Designing a minibinder against a DUF4384 domain-containing protein

An arginine following a pair of prolines marks the site on this target, a DUF4384 domain-containing protein from Deinococcales. The sequence used may be just one domain of it. Both the structures and the effects on binding described here come from computation, not measurement.

Target: MNKALLLTALSLGLSACTVSVRPGVTVVSAAQANLIQNFQPSRGEGSSYFVGESVSFRFSSRTAGYLTLVSLDPNGRGNVLQQNIYVPAGTTVLPRPSDRVTFDLTPPRGLQRVRAIFTTVRPTTQIVFSGQYDRGGWNTYTDSYVQGYGPEQRDVYETFFYIR

Starting binder, 89 residues: QEHDFDALFERFGLGDVEAELTYITEYRPDEDDPDDIIIDYGFEIRGLGGSDDIEYVDFGFRYDADEDRFYFDYYDLYSNDTSIWPRDR

Predicted complex (target, then binder):
Amino acid sequence: MNKALLLTALSLGLSACTVSVRPGVTVVSAAQANLIQNFQPSRGEGSSYFVGESVSFRFSSRTAGYLTLVSLDPNGRGNVLQQNIYVPAGTTVLPRPSDRVTFDLTPPRGLQRVRAIFTTVRPTTQIVFSGQYDRGGWNTYTDSYVQGYGPEQRDVYETFFYIR
Amino acid sequence: QEHDFDALFERFGLGDVEAELTYITEYRPDEDDPDDIIIDYGFEIRGLGGSDDIEYVDFGFRYDADEDRFYFDYYDLYSNDTSIWPRDR
């Protein structure tokens, strides 16, 4: 082991001056229509999965529209799982059979926050994450994706689970 | 409490990588046990196997309520930068 690596790792770990702990789950988005209901992972909100398992999500929508599914890792990195996909009114499970994918779980372990971002019209933009987000920055960015739509045309619903 | 990360890097064959601590998180894997606490230290690493690619190693430490201390529990070595990975099937 080289000496510079040892000193760097110990110094950063001991000081912890640049790393923040992500707080618990709270999403505040007032004045949105309740277009999405019961958004949750396959084992239910707050449930646990092991690394190597797969997760799916279930929700109901009151109308057809477009869904973007995003997640925030404990390390502050965001992922776009589904982008502006059409969903019918009623119950949807993601990923859909026609998507021909699974959502496989890998490290980092810990709390996963997942947002379903819904509009009744097709968005003209896409969410792209880069770098690390704190909880507030991620909430602000994902909320801003739909702020150009009237409150009757949009909804944001958050759930969570743990990777162990 | 302080941890000897140099020893952990050596123990897991990562002695030659360049590493940067990028996050520290705390989580409670069992909601019914308030003493079931993990602190996870996440590093970006370079030079594994001579590669230029960035990879990640996390070291998890579990709380021992009897000793009021954290002890090393696991490590994860991975190349994905997010926990949920869409895979073709």

That arginine is the target's R109. The starting binder's Y27 and Y74 lie against it, D76 forms a salt bridge with it, and Y78 covers the neighboring prolines. The binder's tail, from S83 to R89, pairs antiparallel with the target's backbone between T106 and R100. Each design is made from, and compared with, the best so far, called the reference. All mutations are in the binder.

1. I84E with R89K is computed to be strongly unfavorable. No reliable complex emerges, and the starting design remains the reference. I84, in the fifth strand, sits among the target's L81, F103, L105 and F161, where a carboxylate would probably be costly to bury. The terminal R89 pairs through its backbone with target R100. The design cannot separate the two effects.

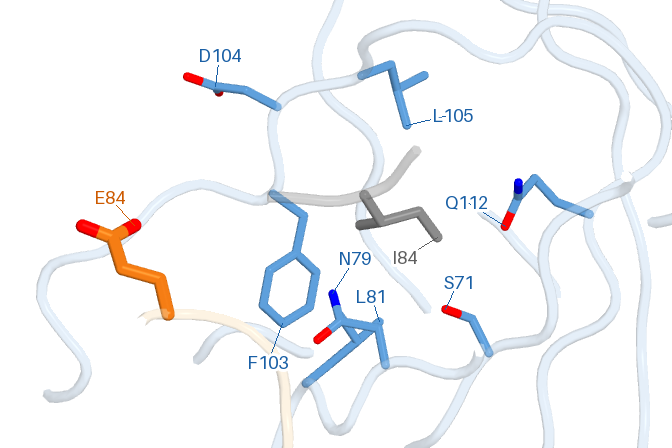
I84E overlaid on the earlier pose near target L81, F103 and L105, with the old side chain gray, the new one orange and target residues blue. Here and below, any dashes link polar atoms that lie close in one sampled model; some don't hold up in repeat predictions, and the text doesn't count them.

2. T22S is predicted to be neutral, so it is not adopted. Threonine and serine alike only graze target Q132 from the first strand, suggesting that the methyl group contributes little. The pose shifts, with binder R87 gaining a salt bridge to target D104 and binder P86 leaving target L81.

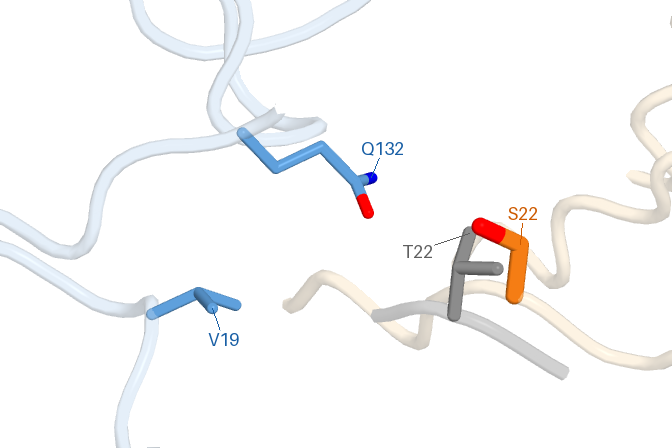
T22S with target V19 and Q132.

3. Y78R is expected to reduce affinity and is dropped. The tyrosine, in the fourth strand, lies on target P107 and P108, whereas the arginine variant has no trustworthy placement. Aromatic rings stack well on prolines, and a flexible cation is probably a poor substitute.

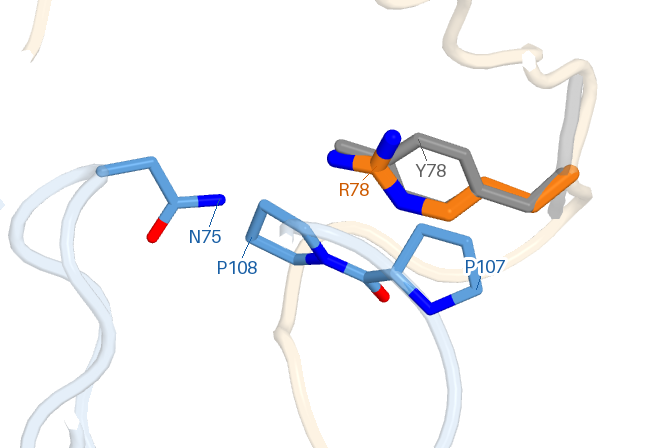
Y78R overlaid on the earlier pose, with target N75, P107 and P108.

4. For D6F, the prediction is no real change, and the reference stands. D6, in the first helix, has no persistent target contact, and phenylalanine merely brushes target N2. As the pose adjusts, binder Y27 trades target R109 for R164, with no apparent net benefit.

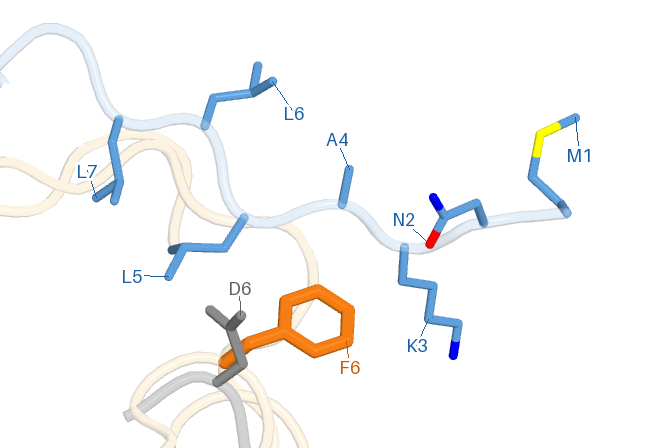
D6F beside target residues M1 to L7.

5. Together, V17I, E26D and R89N are predicted to be deleterious. The binding mode becomes uncertain, and none is kept. Only R89 was an interface residue, pairing with target R100 and resting on V101. That makes it a natural suspect, although the changes at loop position 17 and strand position 26 could act through the fold.

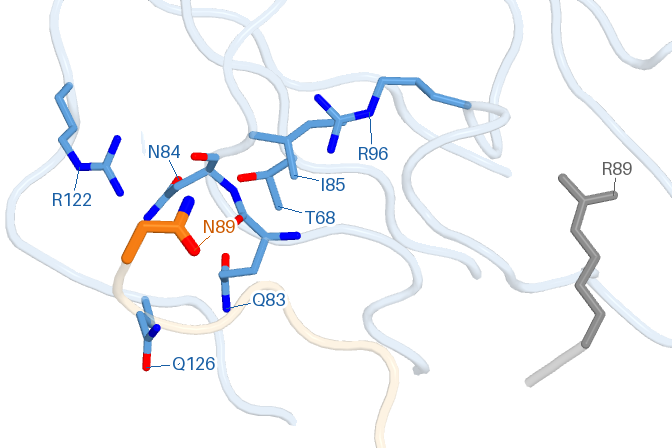
R89N overlaid on the earlier pose, with target residues including Q83, N84 and R96.

6. D16L is computed to make little difference and is set aside. This loop position makes no lasting target contact as either residue, so leucine seems to find nothing to bury against. Elsewhere, binder P29 loses its packing on target R164.

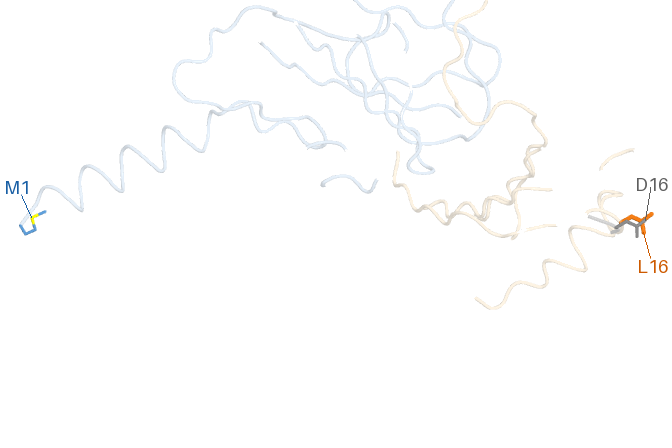
D16L with target M1.

7. The pair H3F and I39Q is expected to enhance affinity, and this design becomes the reference. Neither site, in the N-terminal loop or the second strand, engages the target before or after. The gains lie elsewhere: binder P29 meets target Y162, and binder D81 adds a backbone hydrogen bond to target N75 and a salt bridge to R77. The effect is presumably indirect, and neither mutation can be credited alone.

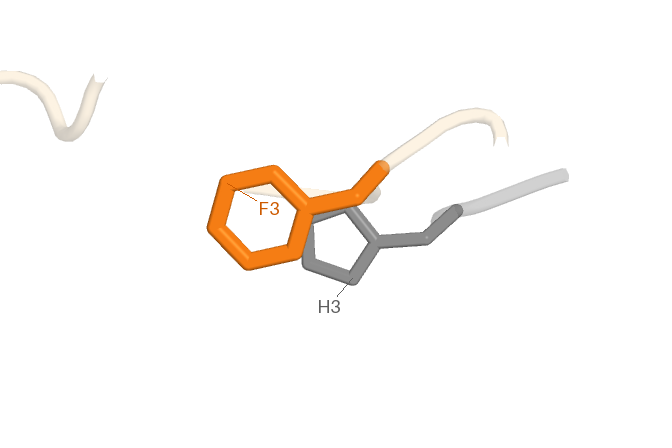
H3F, with no target residue close enough to draw.

8. Combining Y27D, D76W and D81K is predicted to be highly deleterious, and all are discarded. No convincing complex forms. Y27 had covered target R109, G110 and Y162, while D76 and D81 neutralized target R109 and R77. Losing a ring and both acids, and placing lysine near an arginine, could each contribute.

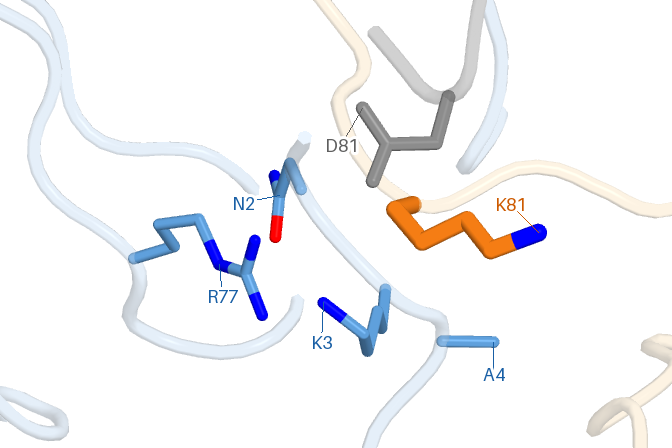
D81K with target R77, N2, K3 and A4.

9. G15D, E18D and G49D are computed to be favorable together, and all pass into the new reference. These loop and first-strand positions stay clear of the target, but binder E44 recovers the salt bridge to target R77 seen at the start. Extra negative charge may suit this arginine-rich site, or replacing glycines may stiffen the loops; the contacts do not decide.

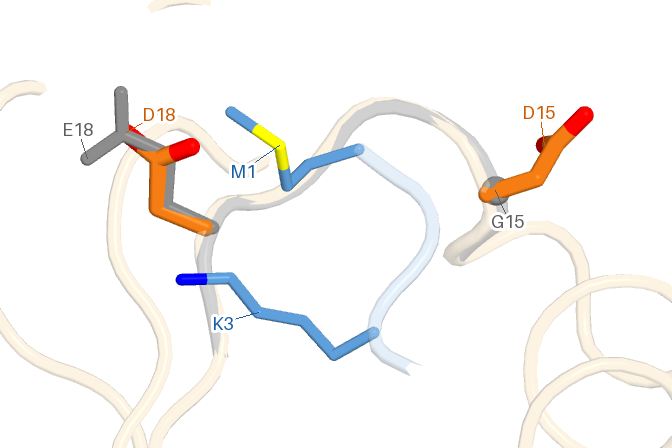
G15D and E18D, with the old binder overlaid on the new pose, near target M1 and K3.

10. A19V, R28I and D81F are expected to reduce affinity sharply and are not retained. The variant cannot be placed with confidence. A19 was off the interface, and R28 only skimmed target T18 and Y162. D81 loses its charge partnership with target R77, as in design 8, but again it changes in company.

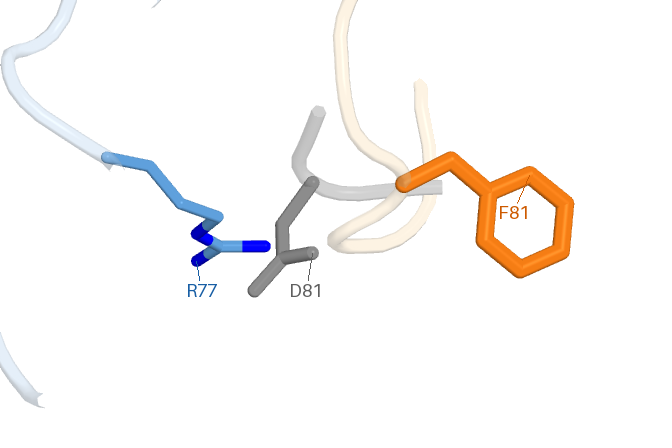
D81F with target R77.

11. E55Y is computed to be unfavorable, so the glutamate stays. Neither side chain reaches the target from the third strand, yet binder D81 loses its hydrogen bond to target N75 and binder P86 slips off target L81. The contacts do not show how this distant change acts.

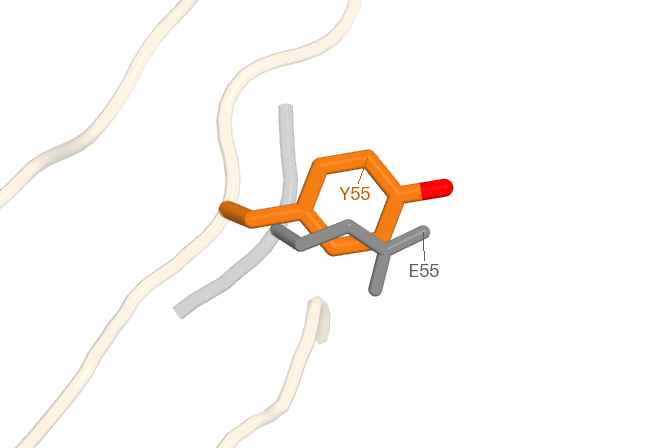
E55Y, with no target residue near enough to show.

12. On its own, R89K is predicted to be strongly deleterious and is rejected. The arginine pairs with and lies against target R100; with lysine, the pose is unresolved. Both charge and backbone are conserved, so the size of the effect is not readily explained, though the flat guanidinium group may pack better. This also cautions against blaming design 1 on I84E alone.

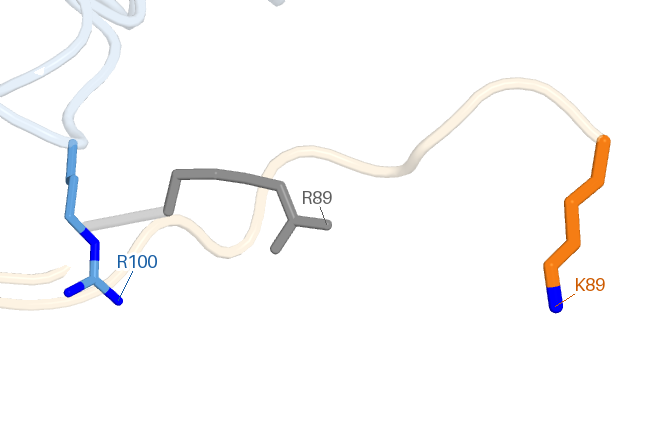
R89K overlaid on the earlier pose, with target R100.

13. A large drop in affinity is expected from I24L with Y74E, and neither is carried forward. I24, in the first strand, touched target L10, and Y74, in the fourth, lay against target R109. The variant has no dependable pose. Glutamate might seem a natural partner for arginine, but it lacks the ring, and the leucine may also matter.

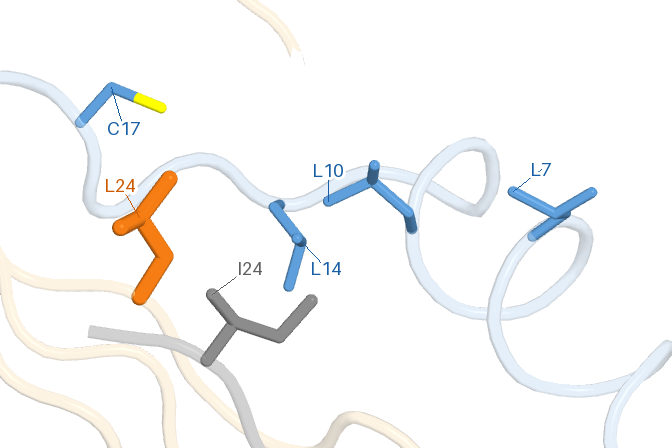
I24L with target L7, L10, L14 and C17.

14. D40N is predicted to be beneficial and joins the reference. This second-strand position has no stable target contact in either form. Binder R89 gains packing on target T102, while binder P86 releases target L81. The benefit appears indirect, and since an acid is removed, more negative charge is not a general rule.

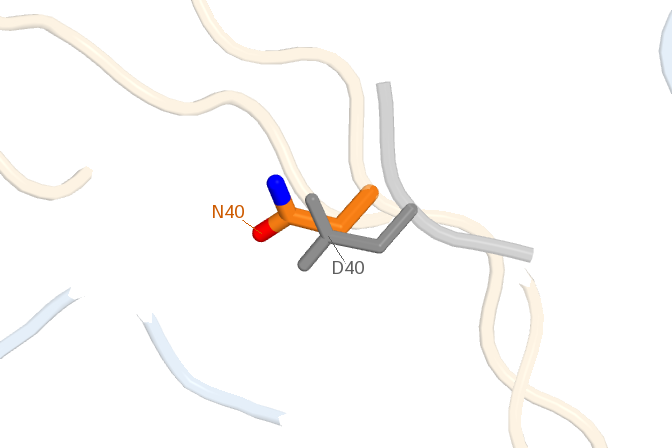
D40N, with no target residue within drawing distance.

15. Y41W plus Y74N is computed to be very unfavorable, leaving the reference unchanged. No credible complex is found. Y41 made no regular target contact, though a bulkier ring could disturb the second strand. Asparagine at 74 removes the aromatic face offered to target R109.

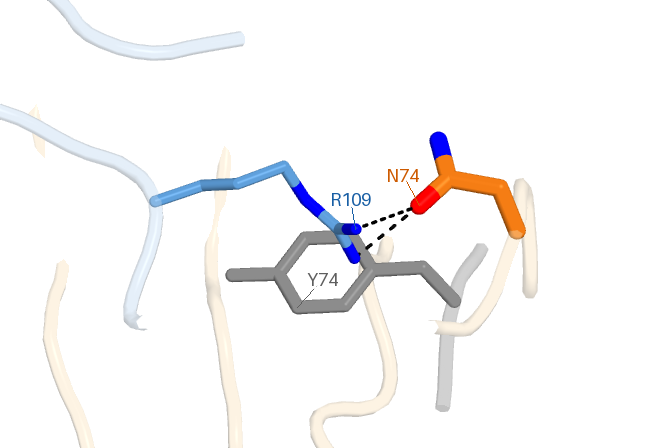
Y74N with target R109.

16. Y74K alone is expected to reduce affinity greatly and is abandoned. It replaces the ring against target R109 with a like charge, and the pose is no longer well defined. Acidic, neutral and basic replacements have all appeared in poorly scoring designs, suggesting that the ring itself matters, perhaps through cation–π stacking, although only lysine is tested in isolation.

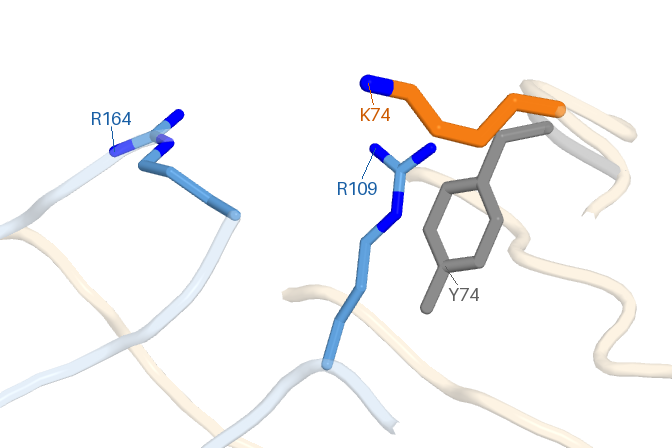
Y74K overlaid on the earlier pose, with target R109 and R164.

17. Y78L with T82V is predicted to be severely deleterious, and the pair is dropped. The model settles on no clear pose. Leucine removes the ring over target P107 and P108, while valine removes the hydroxyl from a loop residue lying on target N79. Either loss could be responsible.

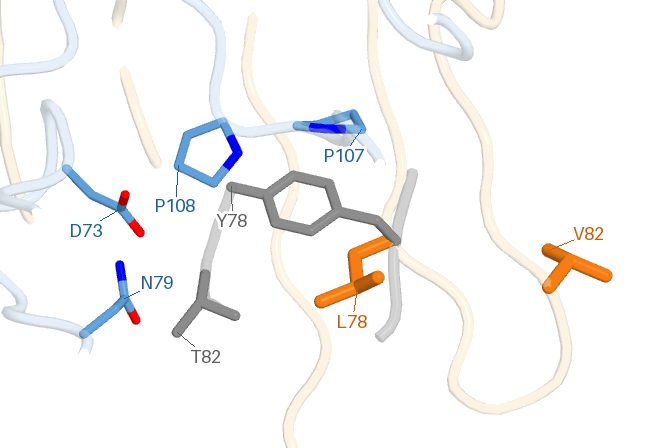
T82V and Y78L overlaid on the earlier pose, with target D73, N79, P107 and P108.

18. Y78K is computed to be strongly unfavorable, and tyrosine is retained. Lysine does hydrogen-bond to target T106 and the P107 backbone, and it still rests on P107, but it gives up P108. The pose shifts, breaking the contacts of binder T25, T82 and S83 with target P74, N79 and Q112, respectively. As with arginine and leucine, the likely deficit is a broad ring spanning both prolines.

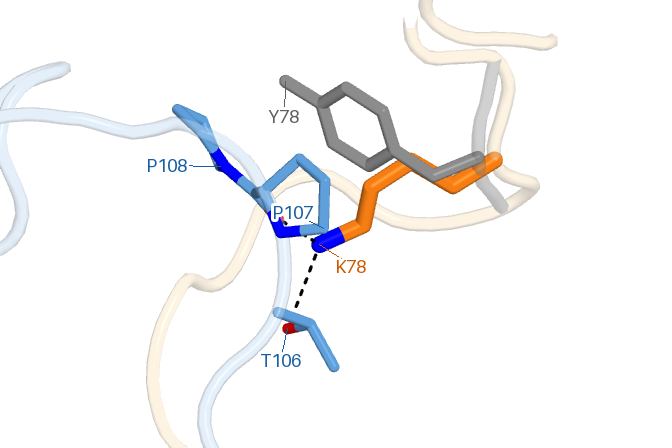
Y78K with target T106, P107 and P108.

The best design overall is design 14, which carries H3F, G15D, E18D, I39Q, D40N and G49D. It has a confidently modelled interface and is predicted to bind far better than the start, although none of these mutations steadily contacts the target.

Final binder: QEFDFDALFERFGLDDVDAELTYITEYRPDEDDPDDIIQNYGFEIRGLDGSDDIEYVDFGFRYDADEDRFYFDYYDLYSNDTSIWPRDR

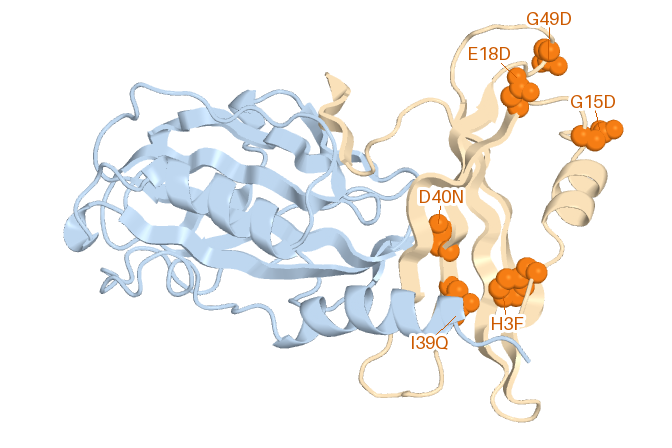
The final complex, with the target pale blue, the binder pale orange and side chains that differ from the start as orange spheres.

For this target, the predictions favor a binder strand paired along target R100 to T106, with a hydrophobic side chain such as I84 against target L81, F103, L105 and F161, and arginine at binder position 89. They favor aromatic rings at binder 74, against target R109, and at 78, across target P107 and P108; these two and R89 have support from single mutations. The final model also places binder Y27 on target R109 and Y162, and S83 in a hydrogen bond with target Q112. Binder acids meet the target's arginines: D76 with R109, E44 and D81 with R77, and D36 with R164.

The predictions argue against replacing the rings at 74 and 78, especially with cations, and against even the conservative R89K. Less directly, they discourage charging position 84 or removing the interface acids. The predicted gains come from keeping this contact surface intact and adjusting the scaffold around it.